# Antibody Fv variants against the molybdopterin synthase sulfur carrier subunit

Target, from Pseudomonadota: MLRVLFFGRIREELGCAHLSLEHDESTADLERLQQELVAANSEKWAQVLSADNIIRAVNQQVAQGNVALCDGDEVAFFPPVTGG

Starting Fv: VH: QVQLQESGPGLVKPSQTLSLTCSFSGFSFTSMIIEVGWIRQPSGKGLEWLAYIYLKGGTNYNPSLKSRLTISKDTSKNQVSLKITSVTAADTAVYFCARALNNAVDYWGQGTLVTVSS VL: DIQMTQSTSSLSASVGDRVTITCRASQRLDGDVAWYQQKPGKAVKLLIYYTSWLQSGVPSRFSGSGSGTDYTLTISSLQQEDFATYFCQQHDNDIWTFGQGTKLEIK

The predicted pose of the binder on its target:
């Protein structure tokens, strides 16, 4: 099983704070995971999750690009840092 | 349109195993995040979640009942089944099949009454 | 385990009334709270999810709010068809936990 967490604006735009889903070939990396989340949901999920500036973390470590996922992993989606 | 229909024995004797089947239509059990499961309601009482199952067979059970519960699926028939072992009068309830997506139970069956009686 | 408590088991109200039903979690939640309506002989109906999001097809007189441990369902002007039992539910820990229900009766 994978655990997915949504924070900040992402949480509020999707109406979902977290969910769990199964881990197999179709969720074997971050890009495939995002495709599964979008496929089960509305076009708004595609818009929110495909934004280039969202921050992705796997097991509390920010991911650089596409990374592989293992069973039991926790994936978090954060809004972009504002300001600065 | 999403539909869920429960099928059960109506009457079960104490100490036997209660078997329930949910047949669903109007959605494909092809999503890795859709949950199909069971909730029960004793007469005049609240709702108690029992278990749910995912497409690939991942399961979650109510911890207080886990030792007596087995949930399974037959994807080719669009069916999810529940077994409850060693039933007592406390297992008398209406049993609902339910679908959850995004942390909400968005579709419920009509429920089927199961009475545990000698 | 997280428990959901609806302290009021039944309410009496009249058509046109504003009604608030409360639900308290045994620990802080992150907002994945839903509300359901149950009428005899009818399928249970989802009203509100993610604390305040209205399910498609549900009348706008229903609204939800809350945070932390305290959540509410409000019906702004009761209609005859709103007399039913209402349940809250959480699933922040992958467990579906329901409140005991609040029965709304005609005064």
């Amino acid at each position: 099983m994978l655990r997915v967490l949504f924070f900040g604006r992402i949480r509020e735009e999707l109406g979902c704070a977290h969910l769990s889903l199964e881990h197999d070939e179709s969720t074997a990396d971050l890009e495939r995971l995002q495709q599964e989340l979008v496929a089960a949901n509305s076009e708004k999920w595609a818009q929110v999750l495909s934004a280039d500036n969202i921050i992705r973390a796997v097991n509390q470590q920010v991911a650089q690009g596409n990374v592989a996922l293992c069973d039991g992993d926790e994936v978090a989606f954060f809004p972009p840092v504002t300001g600065g | 349109q999403v539909q869920l229909q429960e099928s059960g024995p109506g009457l079960v004797k104490p100490s036997q195993t209660l078997s329930l089947t949910c047949s669903f239509s109007g959605f494909s059990f092809t999503s890795m995040i859709i949950e199909v499961g069971w909730i029960r309601q004793p007469s005049g009482k609240g709702l108690e979640w029992l278990a749910y199952i995912y497409l690939k067979g991942g399961t979650n059970y109510n911890p207080s009942l886990k030792s007596r519960l087995t949930i399974s699926k037959d994807t080719s028939k669009n069916q999810v089944s529940l077994k409850i072992t060693s039933v007592t009068a406390a297992d008398t309830a209406v049993y609902f099949c339910a679908r959850a997506l995004n942390n909400a139970v968005d579709y419920w069956g009509q429920g089927t009454l199961v009475t545990v009686s000698s | 385990d997280i428990q959901m408590t609806q302290s009021t088991s039944s309410l009496s109200a009249s058509v046109g009334d504003r009604v608030t039903i409360t639900c308290r979690a045994s620990q802080r939640l992150d907002g994945d709270v839903a509300w359901y309506q149950q009428k005899p002989g009818k399928a249970v109906k989802l009203l509100i999810y993610y604390t305040s999001w209205l399910q498609s097809g549900v009348p706008s007189r229903f609204s939800g709010s809350g945070s932390g441990t305290d959540y509410t369902l409000t019906i702004s002007s009761l209609q005859q068809e709103d007399f039913a039992t209402y349940f809250c539910q959480q699933h922040d820990n992958d467990i579906w936990t329901f409140g005991q229900g609040t029965k709304l009766e005609i005064k």

The site centered on the target strand from His18 to Leu21 and its flanking loops. The heavy chain (HC) covered the Glu22 end and reached Glu36, Ala40 and Asn41, while the light chain (LC) mainly covered Arg11 to His18.

Binder residues are marked HC or LC, and unmarked residues are the target's. Numbering is sequential along each chain. All structures and binding changes were computed, not measured. Each step was made on the best design so far, called the template.

## Step 1: HC G57L

HC Gly57, in CDR-H2, made a backbone hydrogen bond to Glu22. With leucine there, predicted binding fell far below the template's. The variant could not be placed reliably. This tight loop may need glycine's small size or backbone freedom.

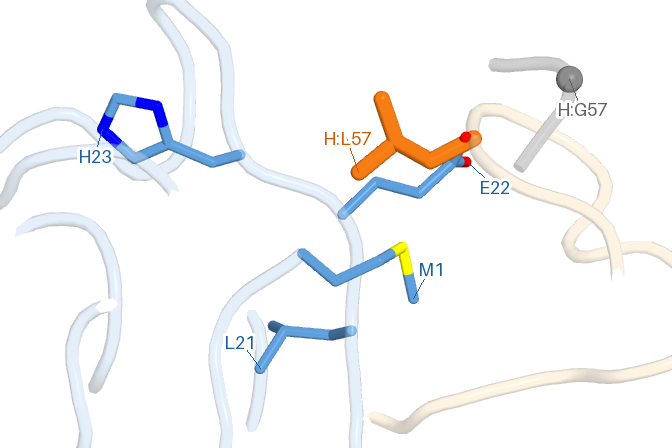
HC G57L overlaid on the template's pose near Leu21, Glu22 and His23, with the old side chain gray, the new one orange and target residues blue. Here and below, any dashes link polar atoms that lie close in one sampled model; the description keeps to bonds found in a majority of the models.

## Step 2: HC G58S

HC Gly58 also bonded to Glu22 through its backbone. Computationally, the serine variant bound better, and it became the template.

HC Ser58 kept that bond and added another hydrogen bond and close contact with Glu22. Its small hydroxyl probably gave the carboxylate an extra partner without crowding the loop. Elsewhere, HC Met32 reached Thr27 and LC Asp30 bonded to His18.

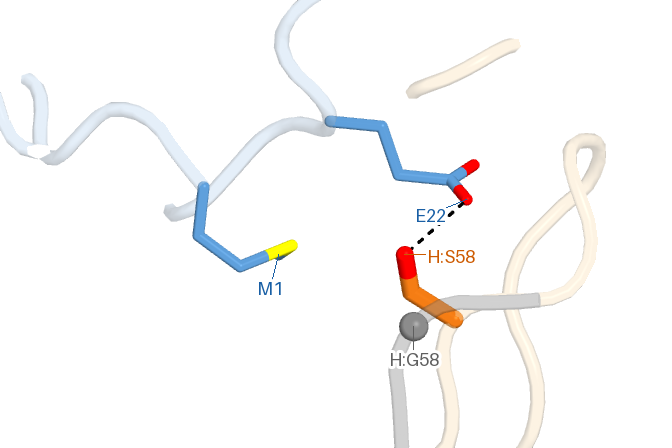
HC G58S beside Met1 and Glu22.

## Step 3: HC G57L and LC D30R

HC Gly57 bonded to Glu22, while LC Asp30 touched Ala17 and hydrogen-bonded to His18. Predicted binding went down sharply. No dependable complex emerged, as with HC G57L alone, so this said little about the LC charge reversal.

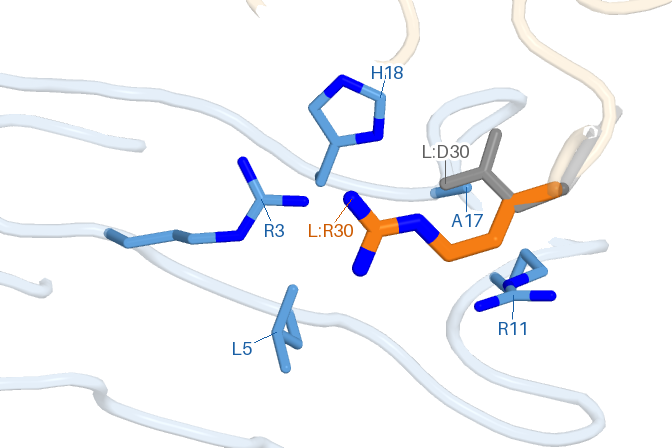
LC D30R overlaid on the template's pose near Arg3, Arg11, Ala17 and His18.

## Step 4: HC K56R and LC D32Y

HC Lys56 held Glu22 and formed a salt bridge with Asp24. LC Asp32 hydrogen-bonded to His18 and to the backbone of Ala17 and His18. Once both substitutions were in, modelled affinity was much lower.

The arginine preserved the lysine's contacts, but the tyrosine lost the aspartate's hydrogen bonds, and neighboring LC bonds to His18 and Glu12 went too. That made LC D32Y the likelier cause, though it was not tested alone.

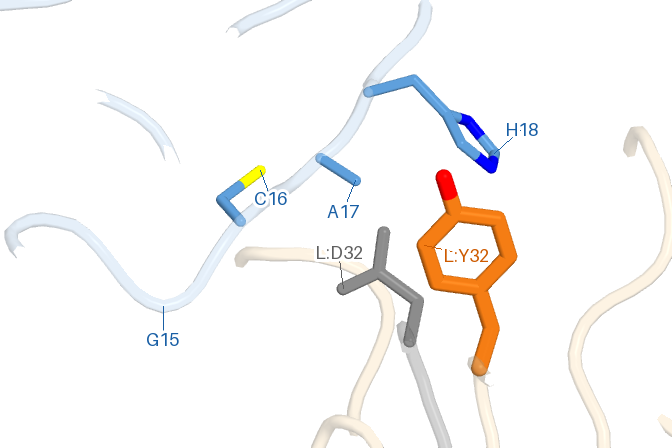
LC D32Y beside Gly15 through His18.

## Step 5: HC L101F and LC D94N

HC Leu101 grazed Ala40 and Asn41, and LC Asp94 hydrogen-bonded to Ser20. The variant's predicted affinity sank far below the template's.

The Fv shifted, the Ser20 bond disappeared, and HC Met32 left Glu22, Thr27 and Glu36. New contacts with Gly15, Ser26 and Leu37 apparently did not compensate. Either the added bulk or the lost charge could have been responsible.

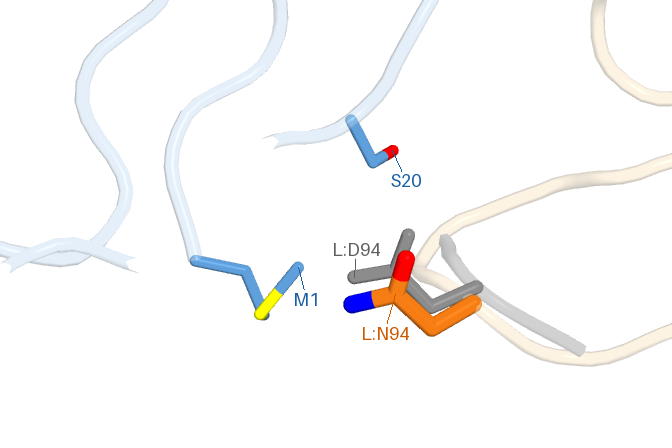
LC D94N near Met1 and Ser20, with the template overlaid on the new pose.

## Step 6: HC K56I and LC D30M

HC Lys56 paired with Asp24, and LC Asp30 bonded to His18. With both made hydrophobic, computed binding was far weaker. The model gave no trustworthy placement, but neither replacement could have supplied those polar side-chain interactions.

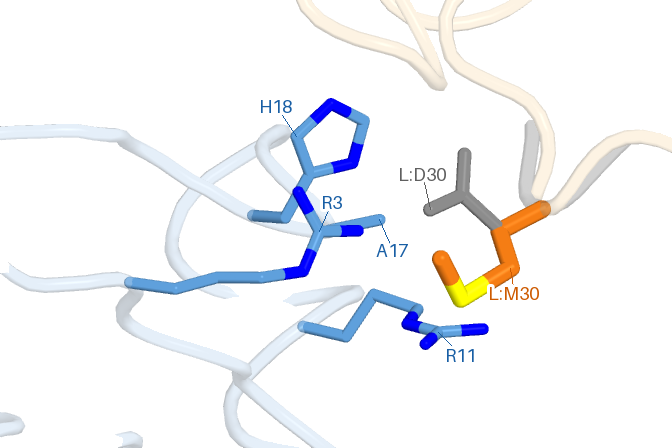
LC D30M overlaid on the template's pose near Arg3, Arg11, Ala17 and His18.

## Step 7: HC Y54F and LC Y50W

HC Tyr54 rested against Met1 and Glu22. LC Tyr50 lay across Arg11, Glu12 and Gly15 through Ala17, hydrogen-bonding to Glu12. Computationally, this variant bound less well than the template.

The phenylalanine retained its neighbors and added Ser20, whereas the tryptophan kept only Gly15 and Ala17. The larger ring, lacking tyrosine's hydroxyl, probably fitted this patch less well. Nearby LC hydrogen bonds to Ala17 and His18 were also lost.

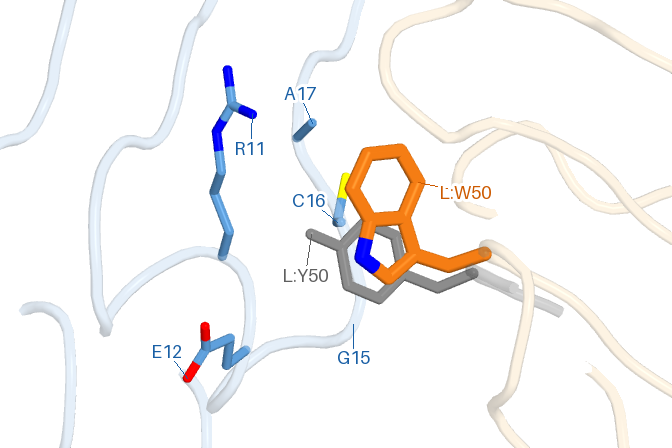
LC Y50W beside Arg11, Glu12 and Gly15 through Ala17.

## Step 8: HC G57E and HC N103W

HC Gly57 bonded to Glu22, and HC Asn103 to the His18 backbone. Predicted binding dropped steeply.

The glutamate kept the backbone bond but brought negative charge near Glu22. The tryptophan lost the His18 bond and only brushed the target. Charge repulsion, loop strain and the missing bond could each have contributed.

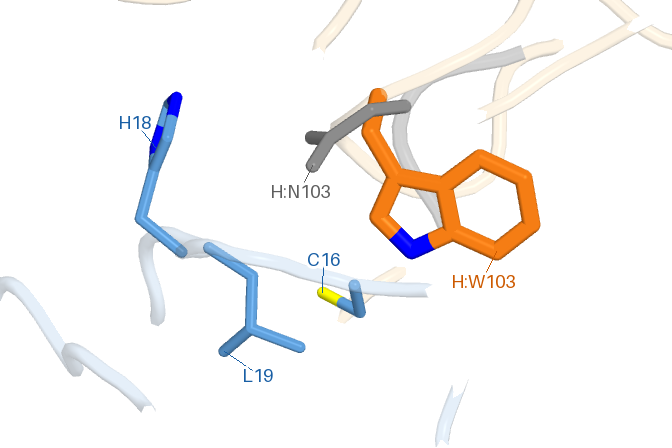
HC N103W near Cys16, His18 and Leu19.

## Step 9: HC M32Q and LC D32W

HC Met32 nestled against Glu22, Thr27 and Glu36, while LC Asp32 bonded to Ala17 and His18. With both replaced, expected affinity was much lower.

The complex was too uncertain to read contacts from. Plausibly, glutamine packed less well than methionine, or tryptophan could not stand in for a small hydrogen-bond acceptor.

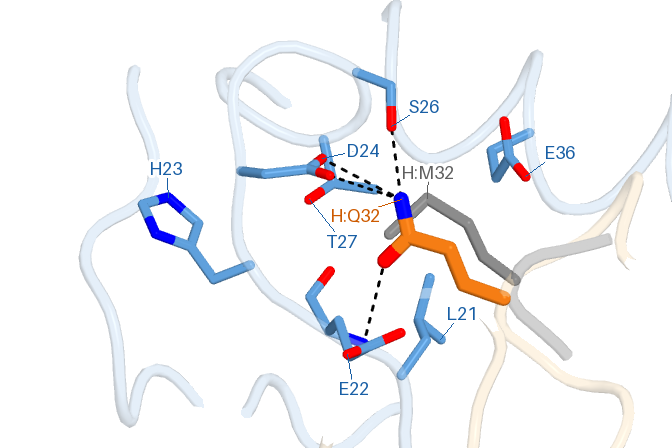
HC M32Q near Leu21, Glu22, Thr27 and Glu36.

## Step 10: LC Y49T and LC D92E

LC Tyr49, in the framework, only skimmed Gly15, and LC Asp92 was similarly loose against His18. The variant's predicted affinity rose above the template's, so both substitutions were carried forward.

LC Thr49 made no persistent contact, while LC Glu92 formed a backbone hydrogen bond to Arg3. LC Asp30 settled against Arg11 and His18, and HC Asn102 against Trp45, although LC Asp32 lost some contact with His18. A loop adjustment may have helped, but neither substitution could be credited alone.

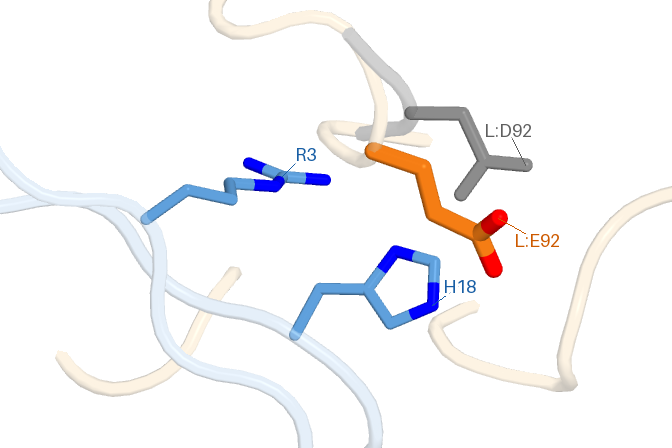
LC D92E beside Arg3 and His18.

## Step 11: HC K56Y

HC Lys56 contacted Glu22 and bridged to Asp24. With tyrosine there, predicted binding was far below the template's, and no reliable pose was found. This single substitution suggested that the positive charge mattered, although the ring's bulk could also have interfered.

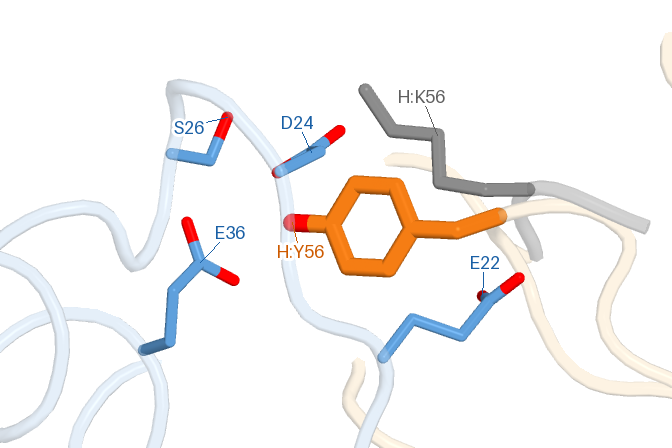
HC K56Y overlaid on the template's pose near Glu22, Asp24, Ser26 and Glu36.

## Step 12: HC N103R and LC D30T

HC Asn103 bonded to the His18 backbone, and LC Asp30 touched Arg11 and bonded to His18. Computationally, the variant bound much worse than the template.

The Fv moved, the arginine bonded to Ser20 instead, and the threonine had no lasting contact. HC Asn102 lost Asn41, and HC Met32 lost Glu22 and Glu36. As in step 8, a large residue at HC 103 may have fitted poorly, though both steps included another substitution.

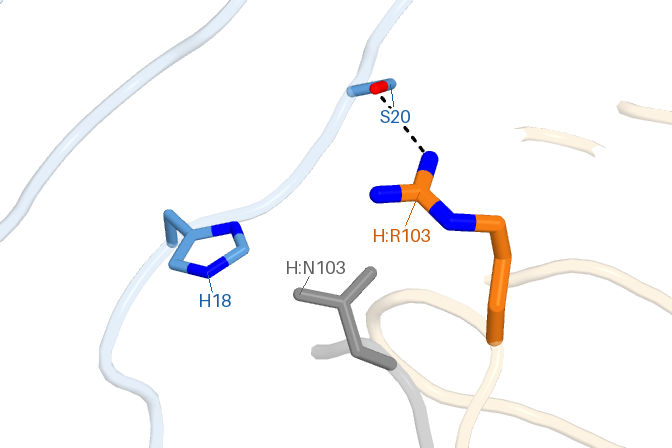
HC N103R near His18 and Ser20, with the template overlaid on the new pose.

## Step 13: HC Y54L and HC G57P

HC Tyr54 lay against Met1 and Glu22, and HC Gly57 bonded to Glu22. Modelled binding went down heavily.

Neither new residue stayed in contact with the target. Proline has no backbone NH to donate and restricts loop shape, while leucine probably could not replace the aromatic surface.

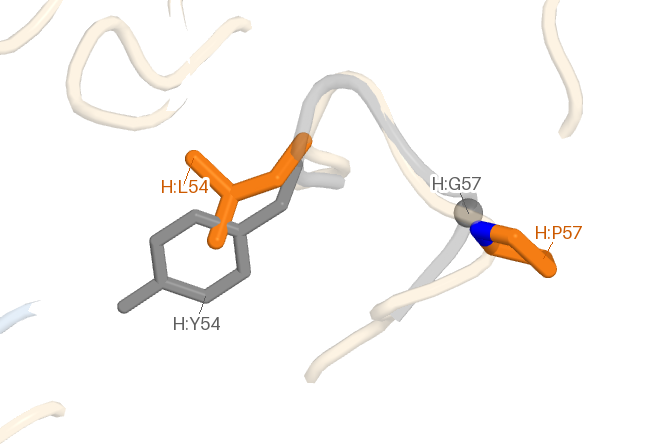
HC Y54L and HC G57P, with the template overlaid on the new pose and no target residue close enough to draw.

## Step 14: HC L55S and LC H91N

HC Leu55 bonded to Glu22 through its backbone, and LC His91 had no consistent target contact. Once both substitutions were in, predicted affinity was higher, and this became the template.

HC Ser55 kept the backbone bond, suggesting that the leucine side chain was dispensable. LC Asn91 bonded to His18 through both backbone and side chain. HC Asn103 also engaged His18 more closely as LC Asp30 released it, and HC Met32 gained Leu21. A better polar fit around His18 was a plausible reason, but the substitutions were not separated.

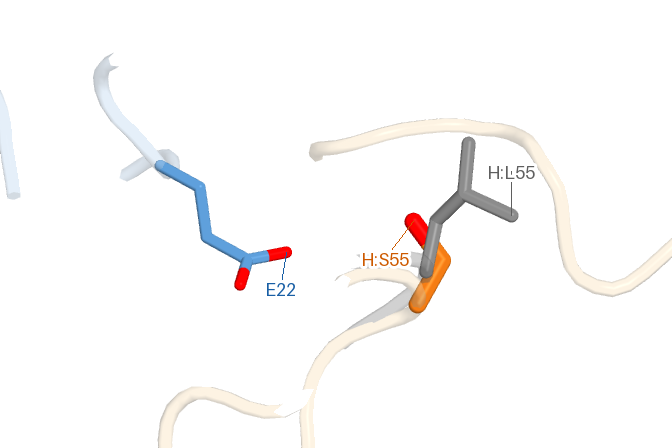
HC L55S beside Glu22.

## Step 15: HC S58K and LC D32F

HC Ser58 bonded to Glu22, while LC Asp32 touched Cys16 and bonded to Ala17 and His18. The variant's computed affinity sank far below the template's.

The lysine kept the backbone bond but lost the hydroxyl's bond. The phenylalanine made only glancing contact, and LC Tyr50 lost its Glu12 bond. Losing polar anchors at both ends of the site probably explained the drop.

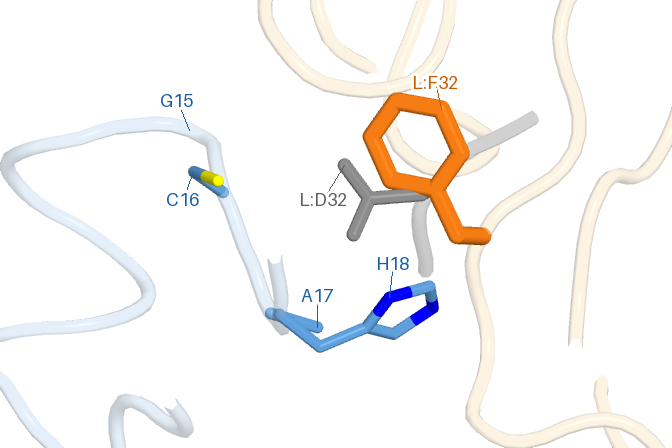
LC D32F near Gly15 through His18.

## The resulting design

The best design came from step 14 and carried HC L55S and G58S with LC Y49T, H91N and D92E. It was predicted to bind far better than the start, with a confidently modelled interface.

Final Fv: VH: QVQLQESGPGLVKPSQTLSLTCSFSGFSFTSMIIEVGWIRQPSGKGLEWLAYIYSKGSTNYNPSLKSRLTISKDTSKNQVSLKITSVTAADTAVYFCARALNNAVDYWGQGTLVTVSS VL: DIQMTQSTSSLSASVGDRVTITCRASQRLDGDVAWYQQKPGKAVKLLITYTSWLQSGVPSRFSGSGSGTDYTLTISSLQQEDFATYFCQQNENDIWTFGQGTKLEIK

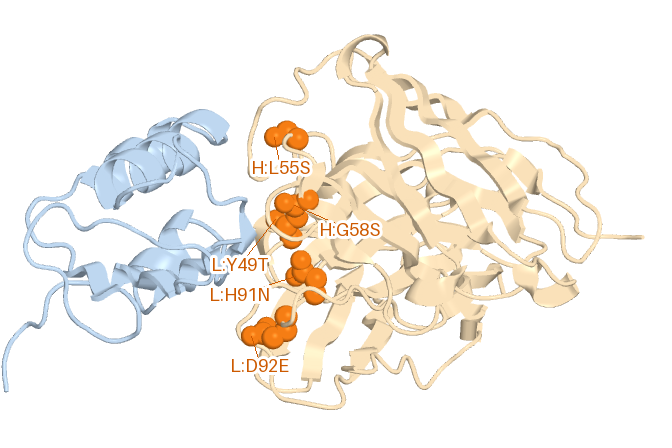
The final complex, with the target pale blue, the binder pale orange and side chains that differ from the start as orange spheres.

## What this target wants

At Glu22 and Asp24, the predictions favored backbone hydrogen bonds from HC 55 through 58, with glycine at HC 57, a small hydroxyl at HC 58 and a positive charge at HC 56. HC Tyr54, HC Met32 and HC Ile33 supplied the surrounding aromatic and hydrophobic packing.

Around Ala17 and His18, they favored compact polar groups: LC Asp32, LC Asn91 and HC Asn103. LC Tyr50 and LC Trp53 covered Arg11 through Cys16, while LC Asp30 and LC Asp94 paired with Arg11 and Arg3, respectively.

The predictions argued most directly against leucine at HC 57 and tyrosine at HC 56. Aromatics at LC 32, large residues at HC 103 and tryptophan at LC 50 also looked worth avoiding, although that evidence came only from paired substitutions.